The target is a GIY-YIG catalytic domain protein from Eubacteriales, possibly a single domain of a larger chain. Its site combines an exposed strand with neighbouring helices and loops.

Target sequence: MERIILNWYGPYSIDNIKNYDVAYLWGIYAIYRRWGNREKLLYIGKTEREFLERINEHYGSWLWGLRGQLAIRLATLQYSKWAYAIFCKIIGDFTITIFQICH

Starting minibinder, 81 residues: MEPLTLKPLETRIDDKGNIKRVIYQAVKSDGSIYYLAELIRFDKNGKEVDSGVFIIDDEDVAKEVLKMRDVKEIEAYLLSQ

Backbone model:
Amino acid sequence: MERIILNWYGPYSIDNIKNYDVAYLWGIYAIYRRWGNREKLLYIGKTEREFLERINEHYGSWLWGLRGQLAIRLATLQYSKWAYAIFCKIIGDFTITIFQICH
Amino acid sequence: MEPLTLKPLETRIDDKGNIKRVIYQAVKSDGSIYYLAELIRFDKNGKEVDSGVFIIDDEDVAKEVLKMRDVKEIEAYLLSQ
Repeated sequence: MERIILNWYGPYSIDNIKNYDVAYLWGIYAIYRRWGNREKLLYIGKTEREFLERINEHYGSWLWGLRGQLAIRLATLQYSKWAYAIFCKIIGDFTITIFQICH
Repeated sequence: MEPLTLKPLETRIDDKGNIKRVIYQAVKSDGSIYYLAELIRFDKNGKEVDSGVFIIDDEDVAKEVLKMRDVKEIEAYLLSQ
């Protein structure tokens, strides 16, 4: 199995993420719930839209009660030579095994 | 960092055909088990517009999710955990 290494930006809060250029790119994102120094991975998403747009949808839908408890990390595919292949593989059977977020 | 073994347990599409759900059992290299709930949303033309995976590290939570039919119910339940 080929390993793909993603470059993660963050963590960002829901309040400050709009201030970073990477938030306007596309790719793979991870949403964590944070308590002090602990983080628990809640959700890994992928989007062809701007991260900010998609994450605001999550926030307005189901995350709004967790505003101060979110840590968001972004791994843009914008500049990857293999962006399309990576994105499509994640849609198929690529759920978790090649995310570096497995820690 | 070691490869995960994924076993699909259930696949459902909601009543409107807009959201596909796949529940997986994942086995870590140390033999411990956790679960994934993959949700895939489609637009009116059948194109995948968004997808993502919830991480479920409690077997009792996974058992409750497997009983649920409504994807919105699953999302609300997982957020409350």

The binder's fourth strand pairs with the target, its Ser51, Val53 and Ile55 making backbone hydrogen bonds to target Lys46, Ile44 and Leu42, respectively. Salt bridges flank this pairing, and the binder's second helix rests alongside. All structures and binding effects here are computed, and only experiments could confirm them. Each trial mutates the baseline, meaning the best design so far.

## Trial 1: Across the strands

What happens when the binder's strands receive L6P, L36F, D50A and I55V?

Prediction: Affinity is expected to fall sharply, and no reliable bound arrangement emerges. Alanine cannot keep binder Asp50's salt bridges to target Arg49 and Arg54. Proline replaces a leucine resting on target Ile96 and may distort the first strand, while valine offers less reach toward target Leu41. Any of these could contribute.

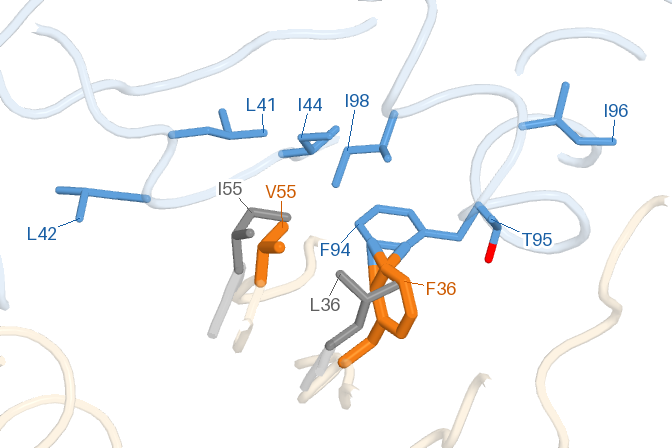
I55V and L36F near target Leu41, Leu42 and Thr95, with old side chains gray, new ones orange and target residues blue. Only one of the repeated predictions is pictured each time, with dashes for its possible hydrogen bonds; the description keeps to bonds found in a majority of the models.

## Trial 2: Larger side chains

How does the binder fare with E48F, G52E, V53L and L79W?

Prediction: The set is expected to reduce affinity greatly. Binder Gly52 lies in the pairing strand, grazing target Tyr43, Ile44 and Gly45, so glutamate may force bulk and charge into a tight space. With no dependable complex to inspect, that remains an inference.

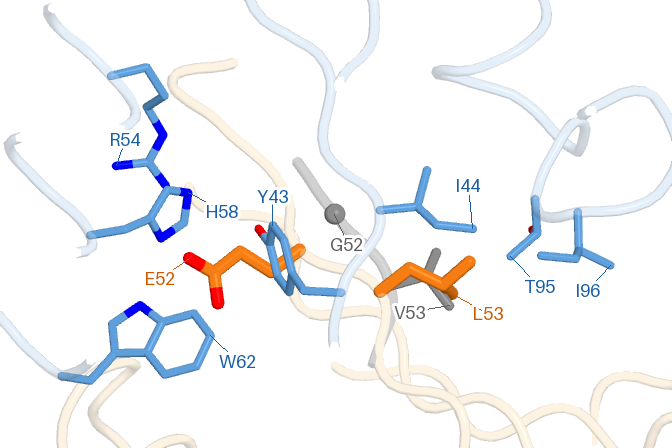
V53L and G52E beside target Tyr43, Ile44 and Thr95.

## Trial 3: Leucine at position 52

What about the uncharged strand mutations L6I, L36Q and G52L?

Prediction: Much weaker binding is expected, with the binder's placement uncertain. Leucine may crowd the strand pairing even without a charge, although the other mutations also alter residues touching target Ile96 and Thr95.

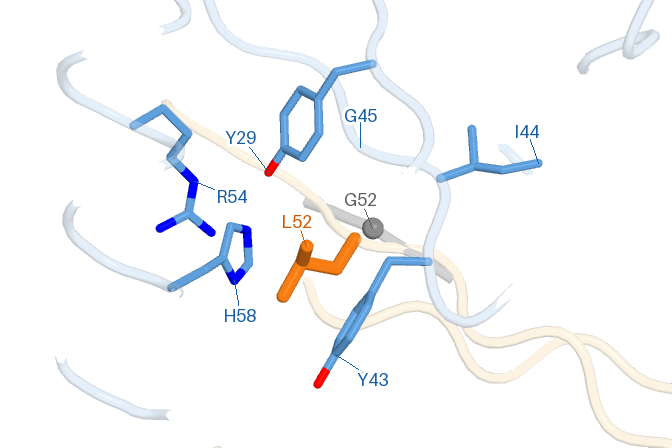
G52L near target Tyr43, Ile44 and Gly45.

## Trial 4: Positions 52 and 57

What follows from G52I together with the loop mutation D57Y?

Prediction: A large drop in affinity is expected, and the complex is again unresolved. Tyrosine gives up the charge that pairs binder Asp57 with target Lys40, while branched isoleucine may not fit where glycine does.

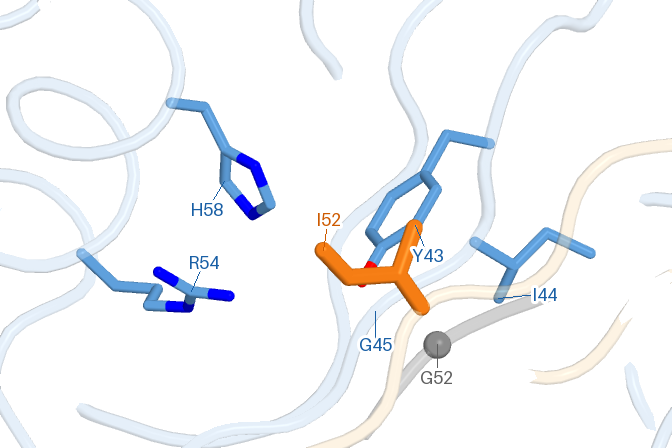
G52I beside target Tyr43, Gly45 and His58.

## Trial 5: Conservative exchanges

Do D30N in a loop and E75D in the second helix make a difference?

Prediction: They are expected to enhance affinity, and both enter the baseline. Neither original residue holds a steady target contact, but Asp75 hydrogen bonds to target His58 and packs against it and Tyr59. The binder shifts, bringing its Val71 against target Tyr43 and His58 and giving its Leu79 a backbone hydrogen bond to target Arg33. The shorter acid may let the helix settle closer, though Asn30, still off the interface, could contribute.

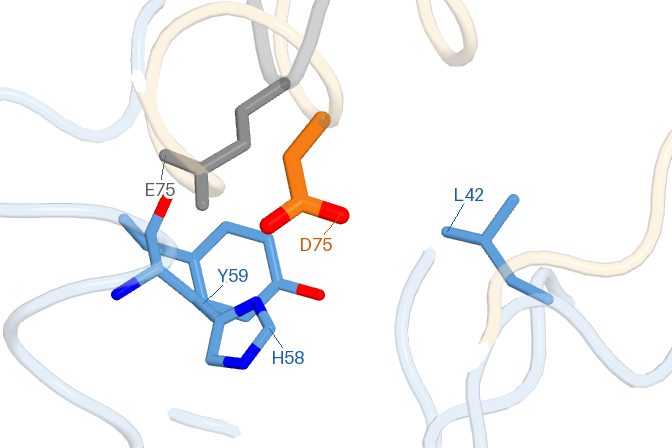
E75D with target Leu42, His58 and Tyr59.

## Trial 6: Fewer charges

Suppose the binder takes R41Y, K47G, D57Y and D75S: which way does it go?

Prediction: Affinity is expected to decline. Removing binder Arg41 should ease repulsion from target Arg49 and Arg54, but the salt bridges to target Glu48 and Lys40 disappear, as does the hydrogen bond to His58. New contacts, including binder Tyr57 against target Lys40 and binder Ser75 against target Trp62, apparently do not compensate.

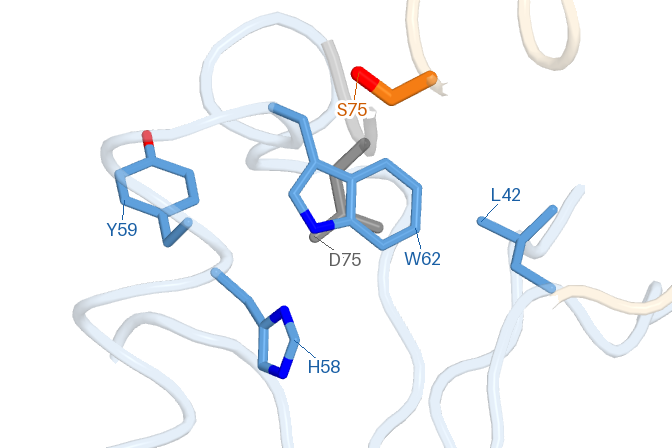
D75S near target His58, Tyr59 and Trp62.

## Trial 7: Replacing serines

What comes of S29I in a loop and S51A in the pairing strand?

Prediction: This pair is expected to reduce affinity substantially. Binder Ile29 gains contact with target Phe94, while Ala51 keeps the backbone bond to target Lys46 but leaves Ile91. The binder moves and its Asp75 loses the hydrogen bond to target His58, so the new loop contact may favor a poorer overall fit.

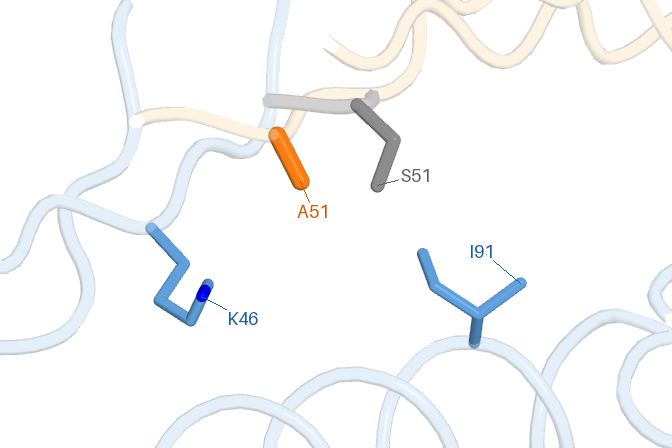
S51A beside target Lys46 and Ile91.

## Trial 8: Rings and branches

How do L6P, K47F, V53Y and V71I play out?

Prediction: Binding is expected to be far weaker. Binder Tyr53 keeps its backbone pairing and adds packing against target Ile44, Phe94 and Ile98. However, Phe47 cannot form the salt bridge to target Glu48, and the displaced second helix loses its hydrogen bonds to target His58 and Arg33. Local gains seem to come at a cost elsewhere.

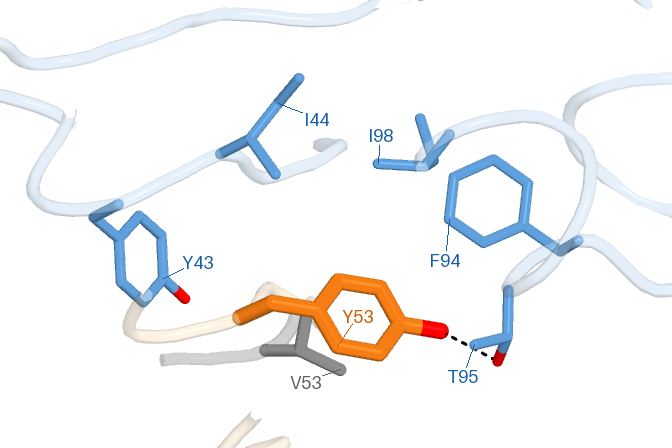
V53Y among target Ile44, Phe94 and Ile98.

## Trial 9: Strand and helix

What if V49W and S51L in the fourth strand accompany D75H?

Prediction: A steep loss of affinity is expected, with no trustworthy placement. The larger strand residues may crowd target Phe87 and Ile91, and histidine removes the carboxylate that suits target His58. These possibilities cannot be separated here.

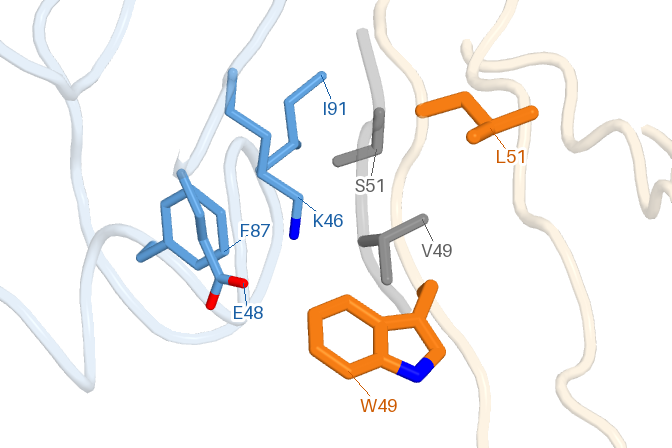
S51L and V49W near target Lys46, Phe87 and Ile91.

## Trial 10: Small adjustments

Where do L39I in the third strand, S51A and the helix mutation S80G lead?

Prediction: Enhanced affinity is expected, and all three are carried forward. Binder Ala51 retains its backbone bond and packs against target Lys46, Gly80 brushes target Arg33 and Leu63, and Ile39 makes no lasting contact. Binder Leu79 gains packing with target Ile31 and His58 as Val71 loses its contacts. Since S51A also appears in trial 7, the accompanying mutations evidently matter.

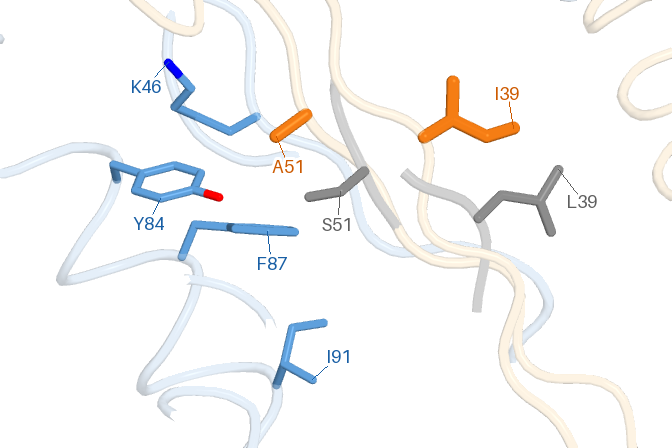
S51A and L39I with target Lys46, Tyr84 and Phe87.

## Trial 11: The periphery

Does anything change with Y24R in the second strand and Q81N at the terminus?

Prediction: They are expected to reduce affinity markedly. Neither original residue steadily touches the target, and Arg24 only skims target Ile90, Gly92 and Asp93. Yet the binder shifts, losing hydrogen bonds to target His58 and Arg33. The local contacts do not explain why.

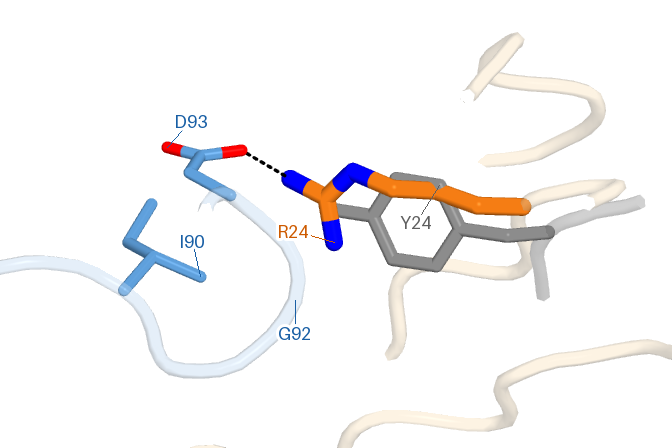
Y24R near target Ile90, Gly92 and Asp93.

## Trial 12: Loop acids

What is the effect of E48W and D57N?

Prediction: Expected affinity drops heavily, and no convincing complex forms. In the baseline, binder Glu48 and Asp57 make salt bridges with target Lys46 and Lys40. Neutralizing both may loosen the two ends of the paired strand, and tryptophan's bulk could add strain.

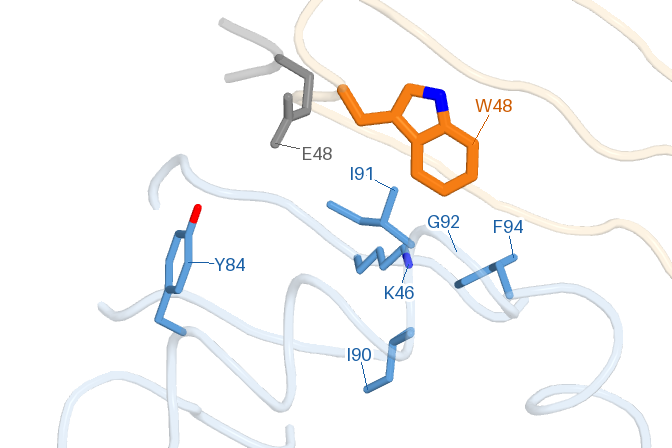
E48W beside target Lys46, Tyr84 and Ile91.

## Trial 13: Hydrophobic positions

How does the design respond to Y24I, I40K, I55L and L79S?

Prediction: Greatly reduced affinity is expected, without a settled binding position. Serine is too small and polar to reproduce binder Leu79's packing against target Ile31, Leu42 and His58. I55L also reshapes the side chain facing target Leu41, and the other mutations might disturb the binder's own fold.

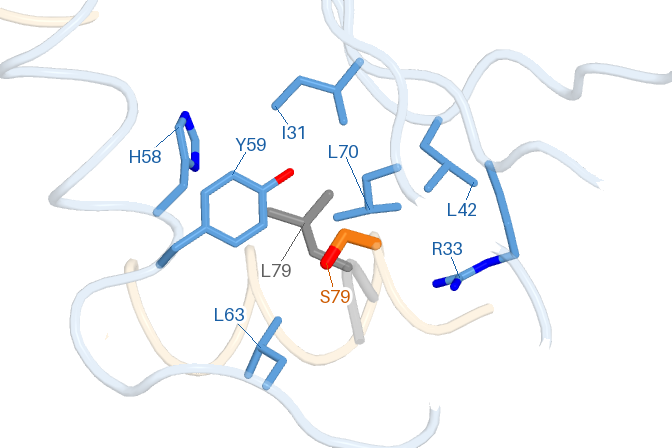
L79S among target Ile31, Leu42 and His58.

## Trial 14: Aspartate's relatives

What do the close substitutions D50E and D57N bring?

Prediction: Together they are expected to weaken binding considerably. Binder Glu50 forms salt bridges with target Arg49 and Arg54 but lacks aspartate's hydrogen bond to Thr47, and Asn57 merely grazes target Lys40. The second helix also loses hydrogen bonds as the binder moves. Length may matter here alongside charge.

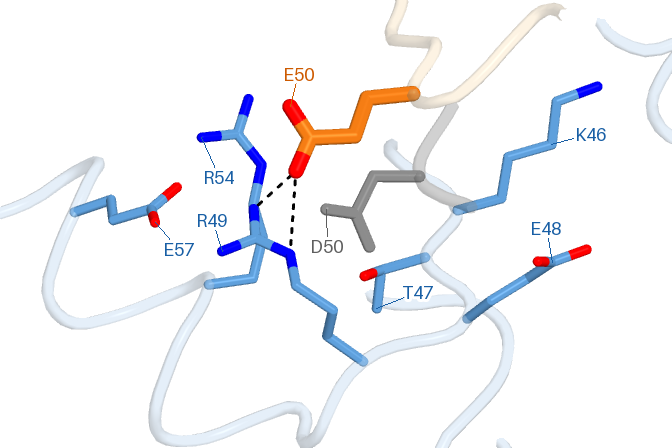
D50E with target Thr47, Arg49 and Arg54.

## Trial 15: Glutamate at position 75

What happens when Y24H accompanies the reversal D75E?

Prediction: The combination is expected to reduce affinity. Binder His24 stays off the interface, while Glu75 loses the hydrogen bond to target His58 and only brushes Ser61 and Trp62. Binder Leu79 also slips off target Ile31. With trial 5, this suggests that aspartate's shorter reach suits the position.

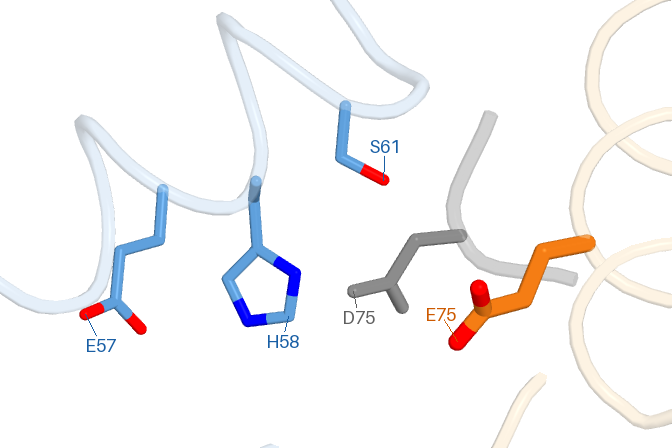
D75E near target Glu57, His58 and Ser61.

## Trial 16: Nonpolar substitutions

What should we expect from I19V, E48M, L78V and L79F?

Prediction: These mutations are expected to enhance affinity, and all join the baseline. Binder Phe79 keeps leucine's contacts and adds target Tyr43 and Leu70, suggesting that the ring fills this largely hydrophobic pocket more completely. Binder Met48 trades a salt bridge with target Lys46 for packing against Tyr84. Binder Val19 and Val78 show unchanged contacts, but no mutation is tested alone.

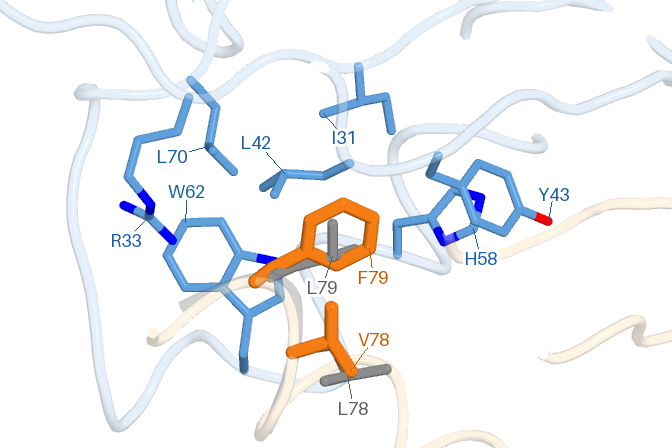
L79F and L78V among target Ile31, Leu42, Tyr43 and Leu70.

## Trial 17: The N-terminus and position 50

How do E2G and L4A fare alongside D50N?

Prediction: A major reduction in affinity is expected. Binder Ala4 loses leucine's packing against target Thr95 and Thr97. Asn50, similar to aspartate in size but neutral, loses the salt bridges to target Arg49 and Arg54 and the hydrogen bond to Thr47. The binder also shifts, and either loss could be responsible.

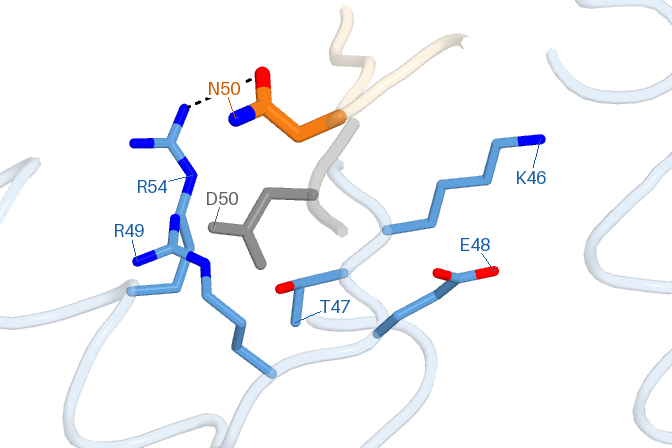
D50N beside target Thr47, Arg49 and Arg54.

## Trial 18: Along the pairing strand

What results from L4A, A51S, F54I and D57Q?

Prediction: Affinity is expected to be much lower, and the binder cannot be placed reliably. Serine puts a hydroxyl where binder Ala51 meets target Tyr84 and Phe87, and isoleucine removes the ring lying against target Tyr43. The other mutations shorten binder Leu4 and remove the charge facing target Lys40, so the cause may be shared.

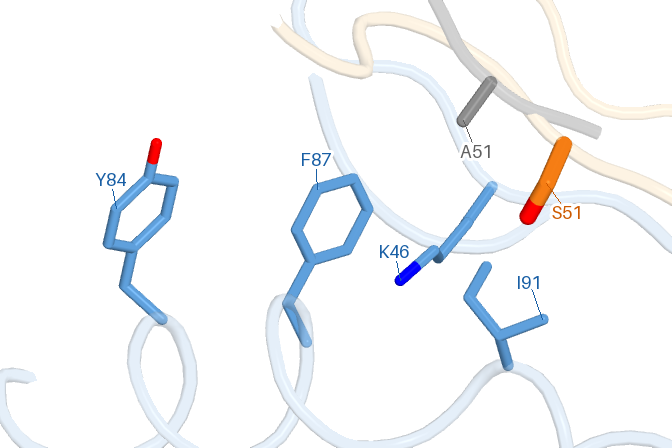
A51S near target Lys46, Tyr84 and Phe87.

## What the target favors

The best design comes from trial 16 and is predicted to bind far better than the start. It carries I19V, D30N, L39I, E48M, S51A, E75D, L78V, L79F and S80G.

Final sequence: MEPLTLKPLETRIDDKGNVKRVIYQAVKSNGSIYYLAEIIRFDKNGKMVDAGVFIIDDEDVAKEVLKMRDVKEIDAYVFGQ

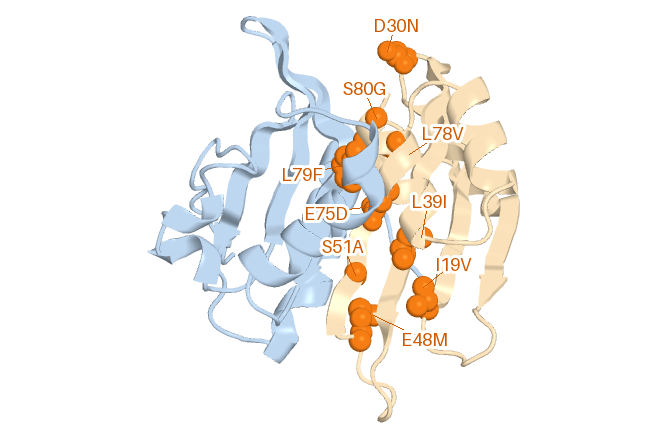
The final complex, with the target pale blue, the binder pale orange and side chains differing from the start as orange spheres.

The predictions favor a binder strand that pairs through positions 51, 53 and 55, with glycine at 52. In the best design, Ala51, Val53, Phe54 and Ile55 supply nonpolar packing along it, supported by Met48 against target Tyr84 and Leu4 against target Thr95 and Thr97. Complementary charges flank the strand: binder Asp50 meets target Arg49 and Arg54, binder Asp57 meets target Lys40, and binder Lys47 meets target Glu48.

On the second helix, the predictions favor a short acid at 75 for target His58 and a large hydrophobic residue, here phenylalanine, at 79 for the pocket around target Ile31, Leu42 and Leu70. Because mutations come in groups, the cautions are inferences: avoid bulk at 52, replacing the aspartates at 50, 57 and 75, and adding local packing that pulls the helix away from target His58 and Arg33.